Side-chain recognition between a minibinder and RutB

The target was the bacterial peroxyureidoacrylate/ureidoacrylate amidohydrolase RutB.

Target sequence: MGLYQLQKTALVIIDPFNDFLSEGGKLFPVTKETVEGNKVVSNIKKLLTAAREKKIQVIYAPHRNTQIRDYLNWKFMAPSHLGSKSITLFEKGSWGAQFHPDLIMQEGDLIAQNHWTASGFANTDLDFLLRQHDIDQIVLAGMRANTCIDSTARFGVELGYHVTLIKDGIGAFNWEEIKATVETNFPNYGHALLSTDEFINSINS

Starting binder sequence: DDDDDDDDEDLEDFMEWLAQVFSPSTGMSPEELIELFKEIVKENSGGASFDELVKIILEEFADFLKRR

Predicted structure:
């Protein structure tokens, strides 16, 4: 279905950290159900392979590797910031702050400046990198559905991008968070909601 | 009696965050969830580090969610 102009499309991988996606990760006990149920790691690996094969730009938009200093002068932390601070989620230098081994960067991939909170666009160079590579269509996968994914997706639409969400390329703390993103929030603002296989089929036609 | 006040504050912040996140999906109030987490801590606090307590809370809570 030639829905995408491949040279103007990027696959944007958000927060593919071990703390979310791997046995032993700090939050894996509560992400495991959706990560395994949606086959998130396997599906993102399929997306990365297909994108690279078709010369679709891959870009990583990860949360920063944290340290306690990040929080010391933060005036108005949301509950998620306080929670992340409390356990040093994605701690700088930890295995938890590394990308899942099946989802690492390869030659030709881009990485945006680490984001502080939820949106991969807020106070980063993601928009700059996308524009300099003539990208106006973005495809999102990663963690987690109703926070960094949803915020980045909505921010991207407000910046004028065509935004696709890969509904089985995302995980969360529970299925209610997935449903809120996929069934409630994204349909009100997003351009395309596809499965991994639907997206791969659309770029192979 | 725990002498590390920073760990106690961090543990409270962590429990409050989890309680807010899981209250809608479980039908339990945040207060009920916090009491569940405190009971898990109480049953497992002997000699456990902060990181171990966080892991135990998440694993025991994940098991609790499966049983519902």
């Amino acid at each position: 279905m030639g829905l995408y102009q491949l040279q103007k499309t990027a696959l944007v991988i958000i927060d593919p950290f071990n703390d979310f996606l791997s046995e032993g990760g700090k939050l894996f006990p509560v992400t495991k159900e959706t990560v395994e149920g949606n086959k998130v790691v396997s599906n993102i690996k399929k997306l990365l392979t297909a994108a690279r094969e078709k010369k679709i730009q891959v870009i990583y938009a990860p949360h920063r590797n944290t340290q306690i200093r990040d929080y010391l002068n933060w005036k108005f932390m949301a509950p998620s910031h306080l929670g992340s601070k409390s356990i040093t989620l994605f701690e700088k230098g930890s295995w938890g702050a590394q990308f899942h081994p099946d989802l690492i960067m390869q030659e030709g991939d881009l990485i945006a400046q680490n984001h502080w909170t939820a949106s991969g666009f807020a106070n980063t160079d993601l928009d700059f990198l996308l524009r300099q590579h003539d990208i106006d269509q973005i495809v999102l996968a990663g963690m987690r559905a109703n926070t960094c994914i949803d915020s980045t997706a909505r921010f991207g639409v407000e910046l004028g991008y065509h935004v696709t969400l890969i509904k089985d390329g995302i995980g969360a703390f529970n299925w209610e968070e997935i449903k809120a993103t996929v069934e409630t929030n994204f349909p009100n603002y997003g351009h395309a909601l596809l499965s991994t296989d639907e997206f791969i089929n659309s770029i192979n036609s | 009696d725990d002498d590390d006040d920073d760990d106690d504050e961090d543990l409270e912040d962590f429990m409050e965050w989890l309680a807010q996140v899981f209250s809608p999906s479980t039908g339990m109030s945040p207060e009920e969830l916090i009491e569940l987490f405190k009971e898990i801590v109480k049953e497992n606090s002997g000699g456990a580090s902060f990181d171990e307590l966080v892991k135990i809370i998440l694993e025991e809570f994940a098991d609790f969610l499966k049983r519902r």

All structures were computed, and the effect of each edit was judged from those predictions rather than measured.

The first candidate combined P24K, L58Y and E59I and ranked far worse than the starting design, which served as the template. In the template's third helix, L58 lay against target L27, P29 and V30, with E59 also against P29; in its first helix, P24 grazed target E176. Tyrosine may have crowded the nonpolar patch, but the candidate could not be placed reliably, leaving the cause open.

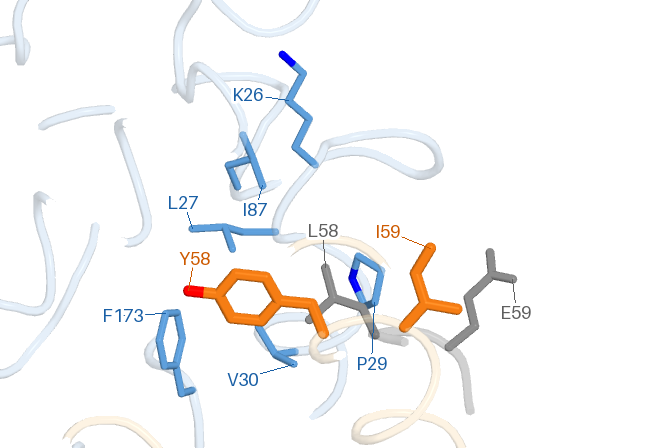
L58Y and E59I near target L27, P29 and V30, with old side chains gray, new ones orange and target residues blue. Throughout, dashed lines are the polar contacts of just the one model drawn; only those that persist from model to model count as bonds in the text.

Together, D10Q, W17Y and L58S were predicted to be very harmful. Glutamine gave up D10's salt bridge to target K85. Tyrosine kept tryptophan's contacts with target P79, S80, G83 and F173 and hydrogen-bonded to R144, but neither it nor the small serine reached target L27. Lost nonpolar packing plausibly outweighed the new bond.

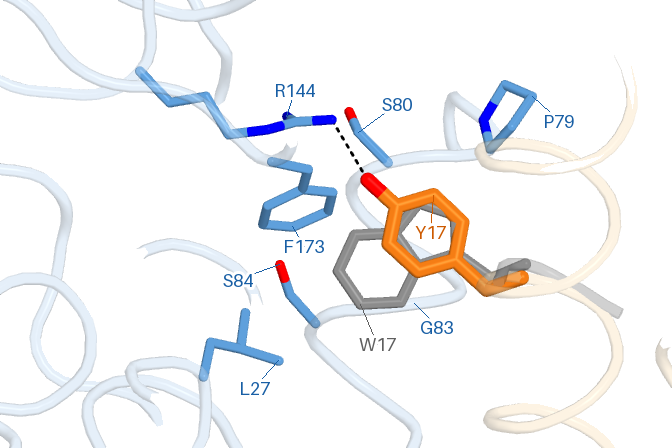
W17Y among target L27, P79, S80, G83, R144 and F173.

A candidate with D10L, F14Y and L58F was expected to reduce affinity sharply. In the template, first-helix F14 rested on target I87. A hydroxyl there or a bulky ring at binder position 58 could have fitted poorly, although no dependable pose emerged to show it.

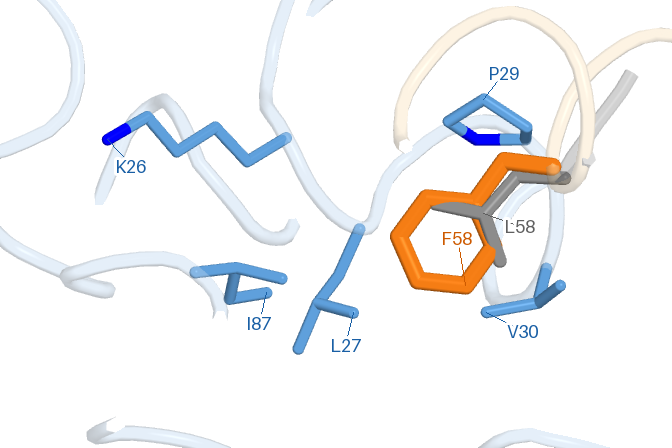
L58F beside target L27, P29, V30 and I87.

The edits Q20N, S25V and L58N ranked far worse as a set. Template Q20 and S25, both on the first helix, had met target P79 and E176, respectively. The new arrangement was uncertain, but a polar amide was probably a poor match for the hydrophobic surface that leucine had covered.

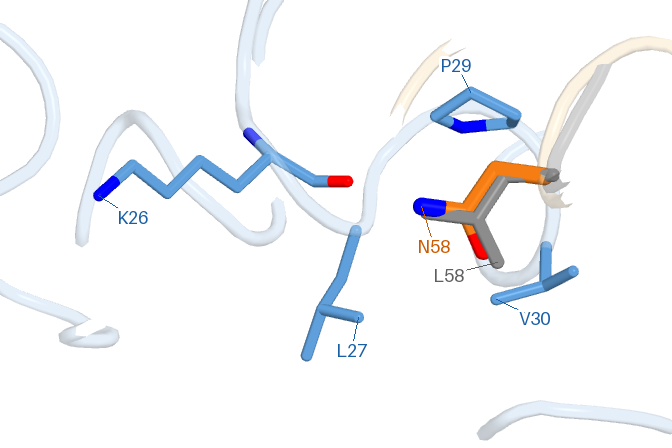
L58N near target L27, P29 and V30, with the candidate laid onto the template's pose.

Combining D10H, F14T and A62F was predicted to do considerable harm. Threonine may have been too short to replace phenylalanine against target I87, or the new ring too large where third-helix A62 had only brushed target P29. Without a trustworthy pose, these explanations could not be separated.

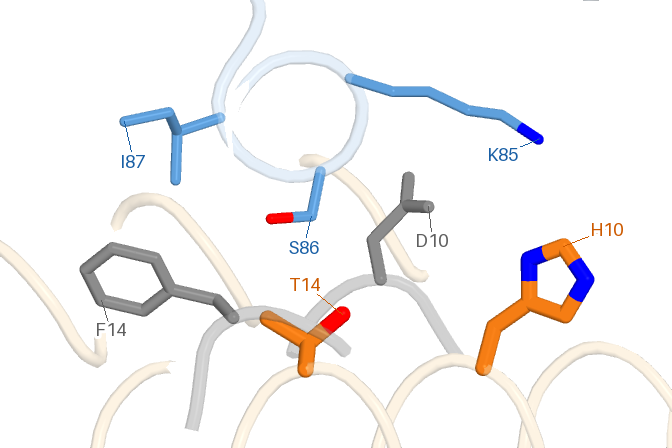
F14T and D10H beside target K85, S86 and I87.

On its own, D10N was predicted to be harmless, though no improvement, and the template was unchanged. The neutral amide lost the salt bridge to target K85 but stayed against S86. The charge pair apparently contributed little, as is common when water competes for both partners.

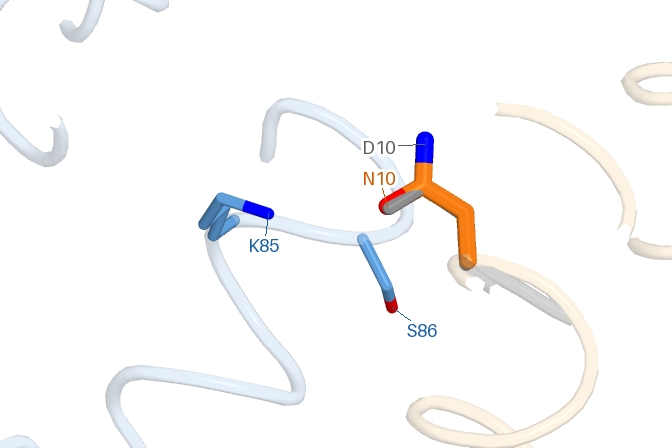
D10N beside target K85 and S86.

P24A left the ranking about the same and was not adopted. Proline had only skimmed target E176, and alanine made no lasting contact, suggesting a position at the margin of the interface.

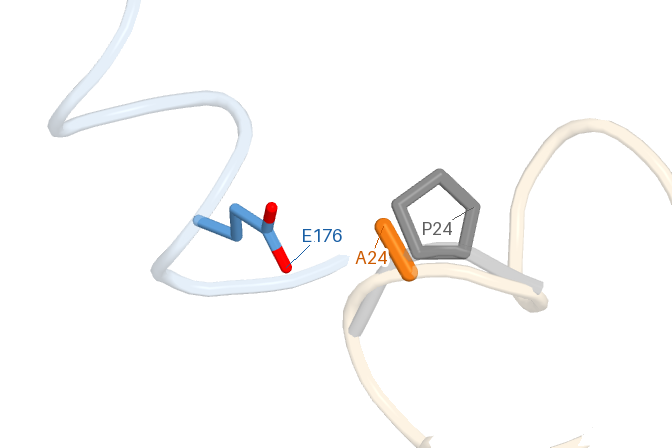
P24A near target E176.

V21S was expected to enhance affinity, and this candidate became the template. Serine preserved valine's contact from the first helix to target F173 and added a hydrogen bond, involving backbone, with N174. Binder S25 also settled against target N174, while binder E59 left target P29. A smaller, polar residue may have let the helix fit this target loop more closely.

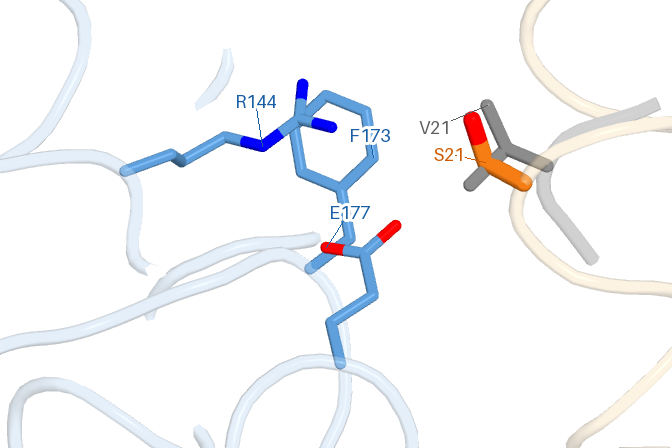
V21S among target R144, F173 and E177.

The combination of E16Y, Q20V and A62V was predicted to be helpful, and all three edits joined S21 in the template. On the first helix, glutamate had made no stable contact, whereas tyrosine lay against target P79, which binder position 20 now hardly reached. Binder V62 met target P29, as alanine had in the preceding template. Aromatic rings pair well with proline, and valine offers more nonpolar surface than alanine, but the gain could not be assigned to one edit.

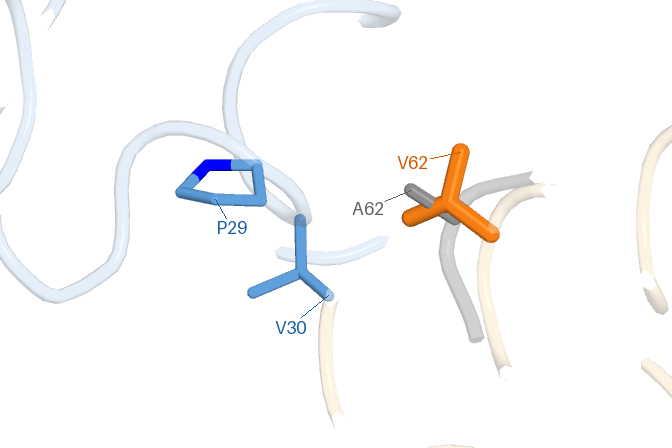
A62V beside target P29 and V30.

Against this template, F14N, Y16V and F22V together ranked far worse. Each removed an aromatic ring from the first helix: F14 had covered target I87, Y16 target P79, and F22 target V30, F173 and N174. No reliable binding geometry was found, consistent with a broad loss of hydrophobic packing.

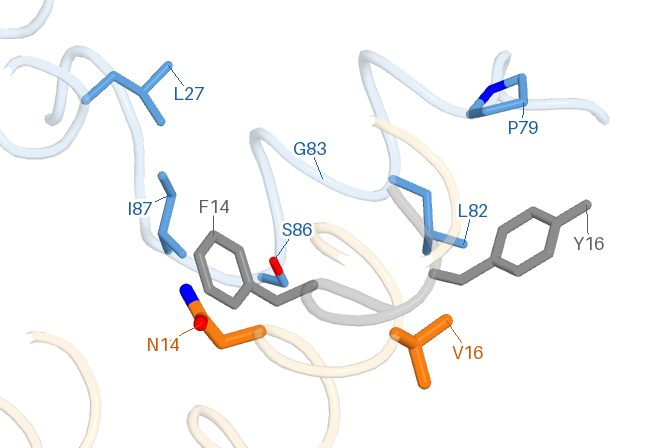
F14N and Y16V near target P79, L82 and I87.

A large drop in affinity was expected from Y16W, S25H and L58F. The binder shifted, with F58 lying on target L27, G83 and I87 instead of P29 and V30. Tryptophan did not keep tyrosine's hold on target P79, and histidine exchanged contacts with target N174 and E176 for hydrogen bonds to the backbone of V30 and F173. The larger side chains seemed to force a less favorable fit.

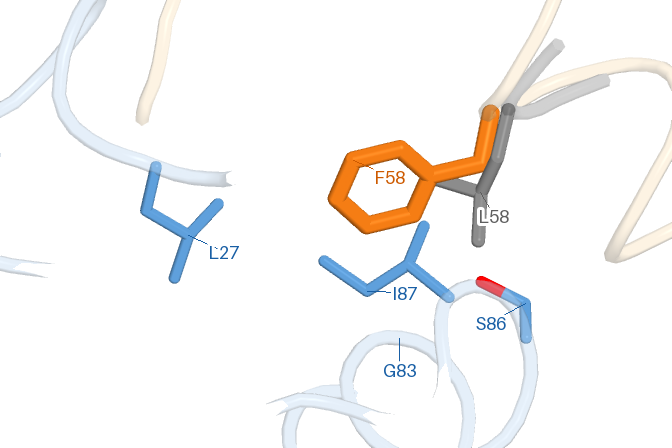
L58F near target L27, G83 and I87, with the old binder laid onto the new pose.

D10L alone ranked level with the template and was not carried forward. Leucine retained contact with target S86 without the salt bridge to K85, hinting that F14Y or L58F accounted for the earlier loss involving this edit.

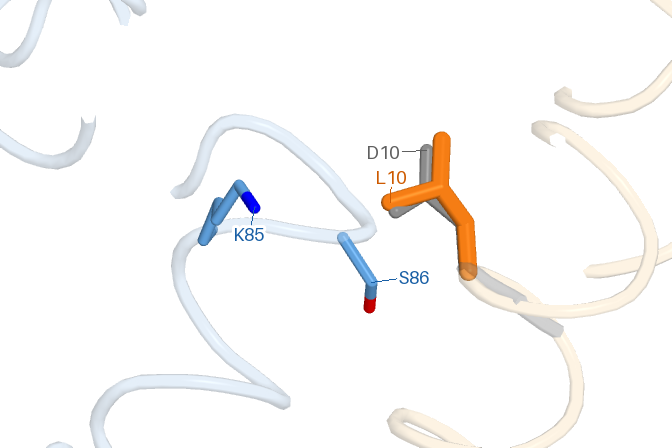
D10L beside target K85 and S86.

The candidate bearing D10Q, D13L and S21M ranked much worse. Glutamine hydrogen-bonded to the backbone of target S86, and first-helix L13 extended aspartate's contact with target L82 to K85 and S86. Methionine, however, lost serine's interactions with target F173 and N174, while binder Y16, W17 and F22 parted from target P79, S80 and N174, respectively. Its long side chain may have pried the helix away, though that edit was not isolated.

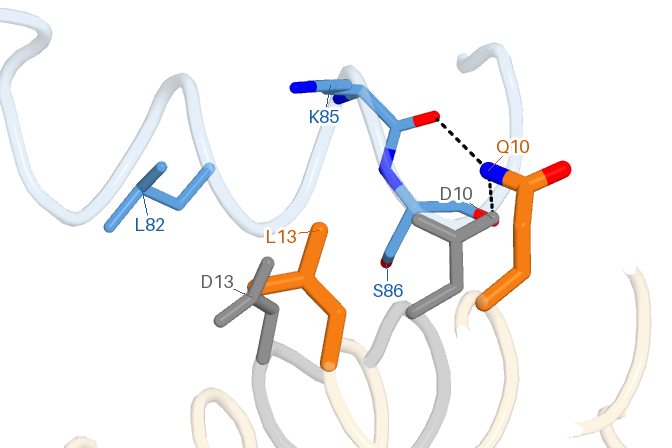
D13L and D10Q beside target L82, K85 and S86.

The single edit F22A was predicted to be severely harmful. Phenylalanine had spanned target V30, F173 and N174; alanine scarcely reached N174. Binder S21 and S25 also lost packing on that loop, and a new hydrogen bond from S21 to target E177 did not compensate. The ring appeared to anchor this stretch of helix.

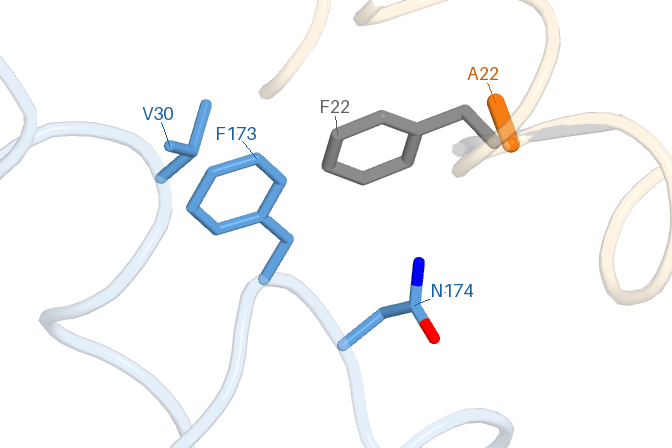
F22A among target V30, F173 and N174.

With D10H, expected affinity was essentially unchanged, and the template kept its aspartate. Like asparagine and leucine, histidine remained against target S86 while giving up the pairing with K85, again suggesting that the charge was dispensable.

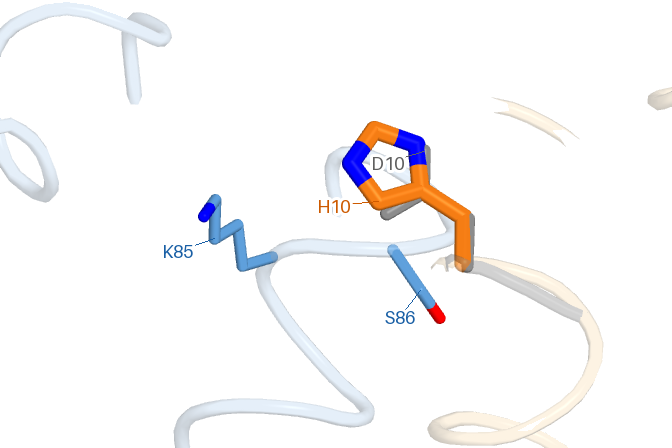
D10H beside target K85 and S86.

The best design carried E16Y, Q20V, V21S and A62V. It ranked far better than the start, and its interface was predicted with confidence.

Final binder sequence: DDDDDDDDEDLEDFMYWLAVSFSPSTGMSPEELIELFKEIVKENSGGASFDELVKIILEEFVDFLKRR

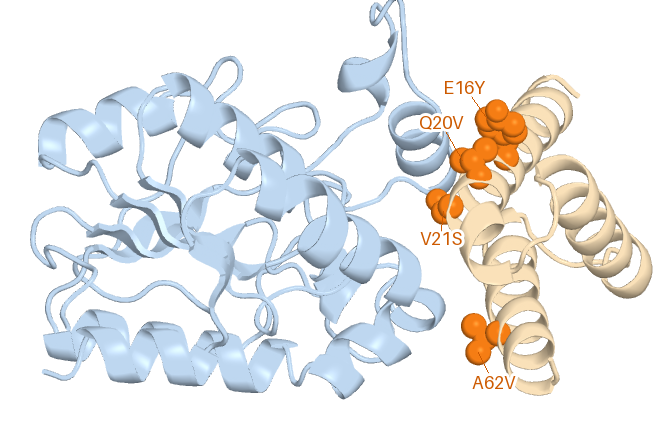
The final complex, with the target pale blue, the binder pale orange and side chains that differ from the start as orange spheres.

The predictions favored an aromatic face on the binder's first helix. The clearest case was F22, against target V30, F173 and N174. Support for F14 on target I87, Y16 on target P79 and W17 across target L27, P79 and F173 came only from combined edits. Binder position 21 favored a small, polar serine beside target F173 and N174. On the third helix, medium-sized aliphatic residues, L58 and V62, suited the patch around target P29; every candidate that replaced L58 ranked far worse, although each carried other edits too.

Binder position 10 tolerated varied side chains, and position 24 accepted alanine. The changes to avoid, by these predictions, were removing the aromatic rings and, less certainly, placing a long side chain at position 21 or a polar or aromatic one at position 58. New hydrogen bonds did not rescue candidates that lost the central packing.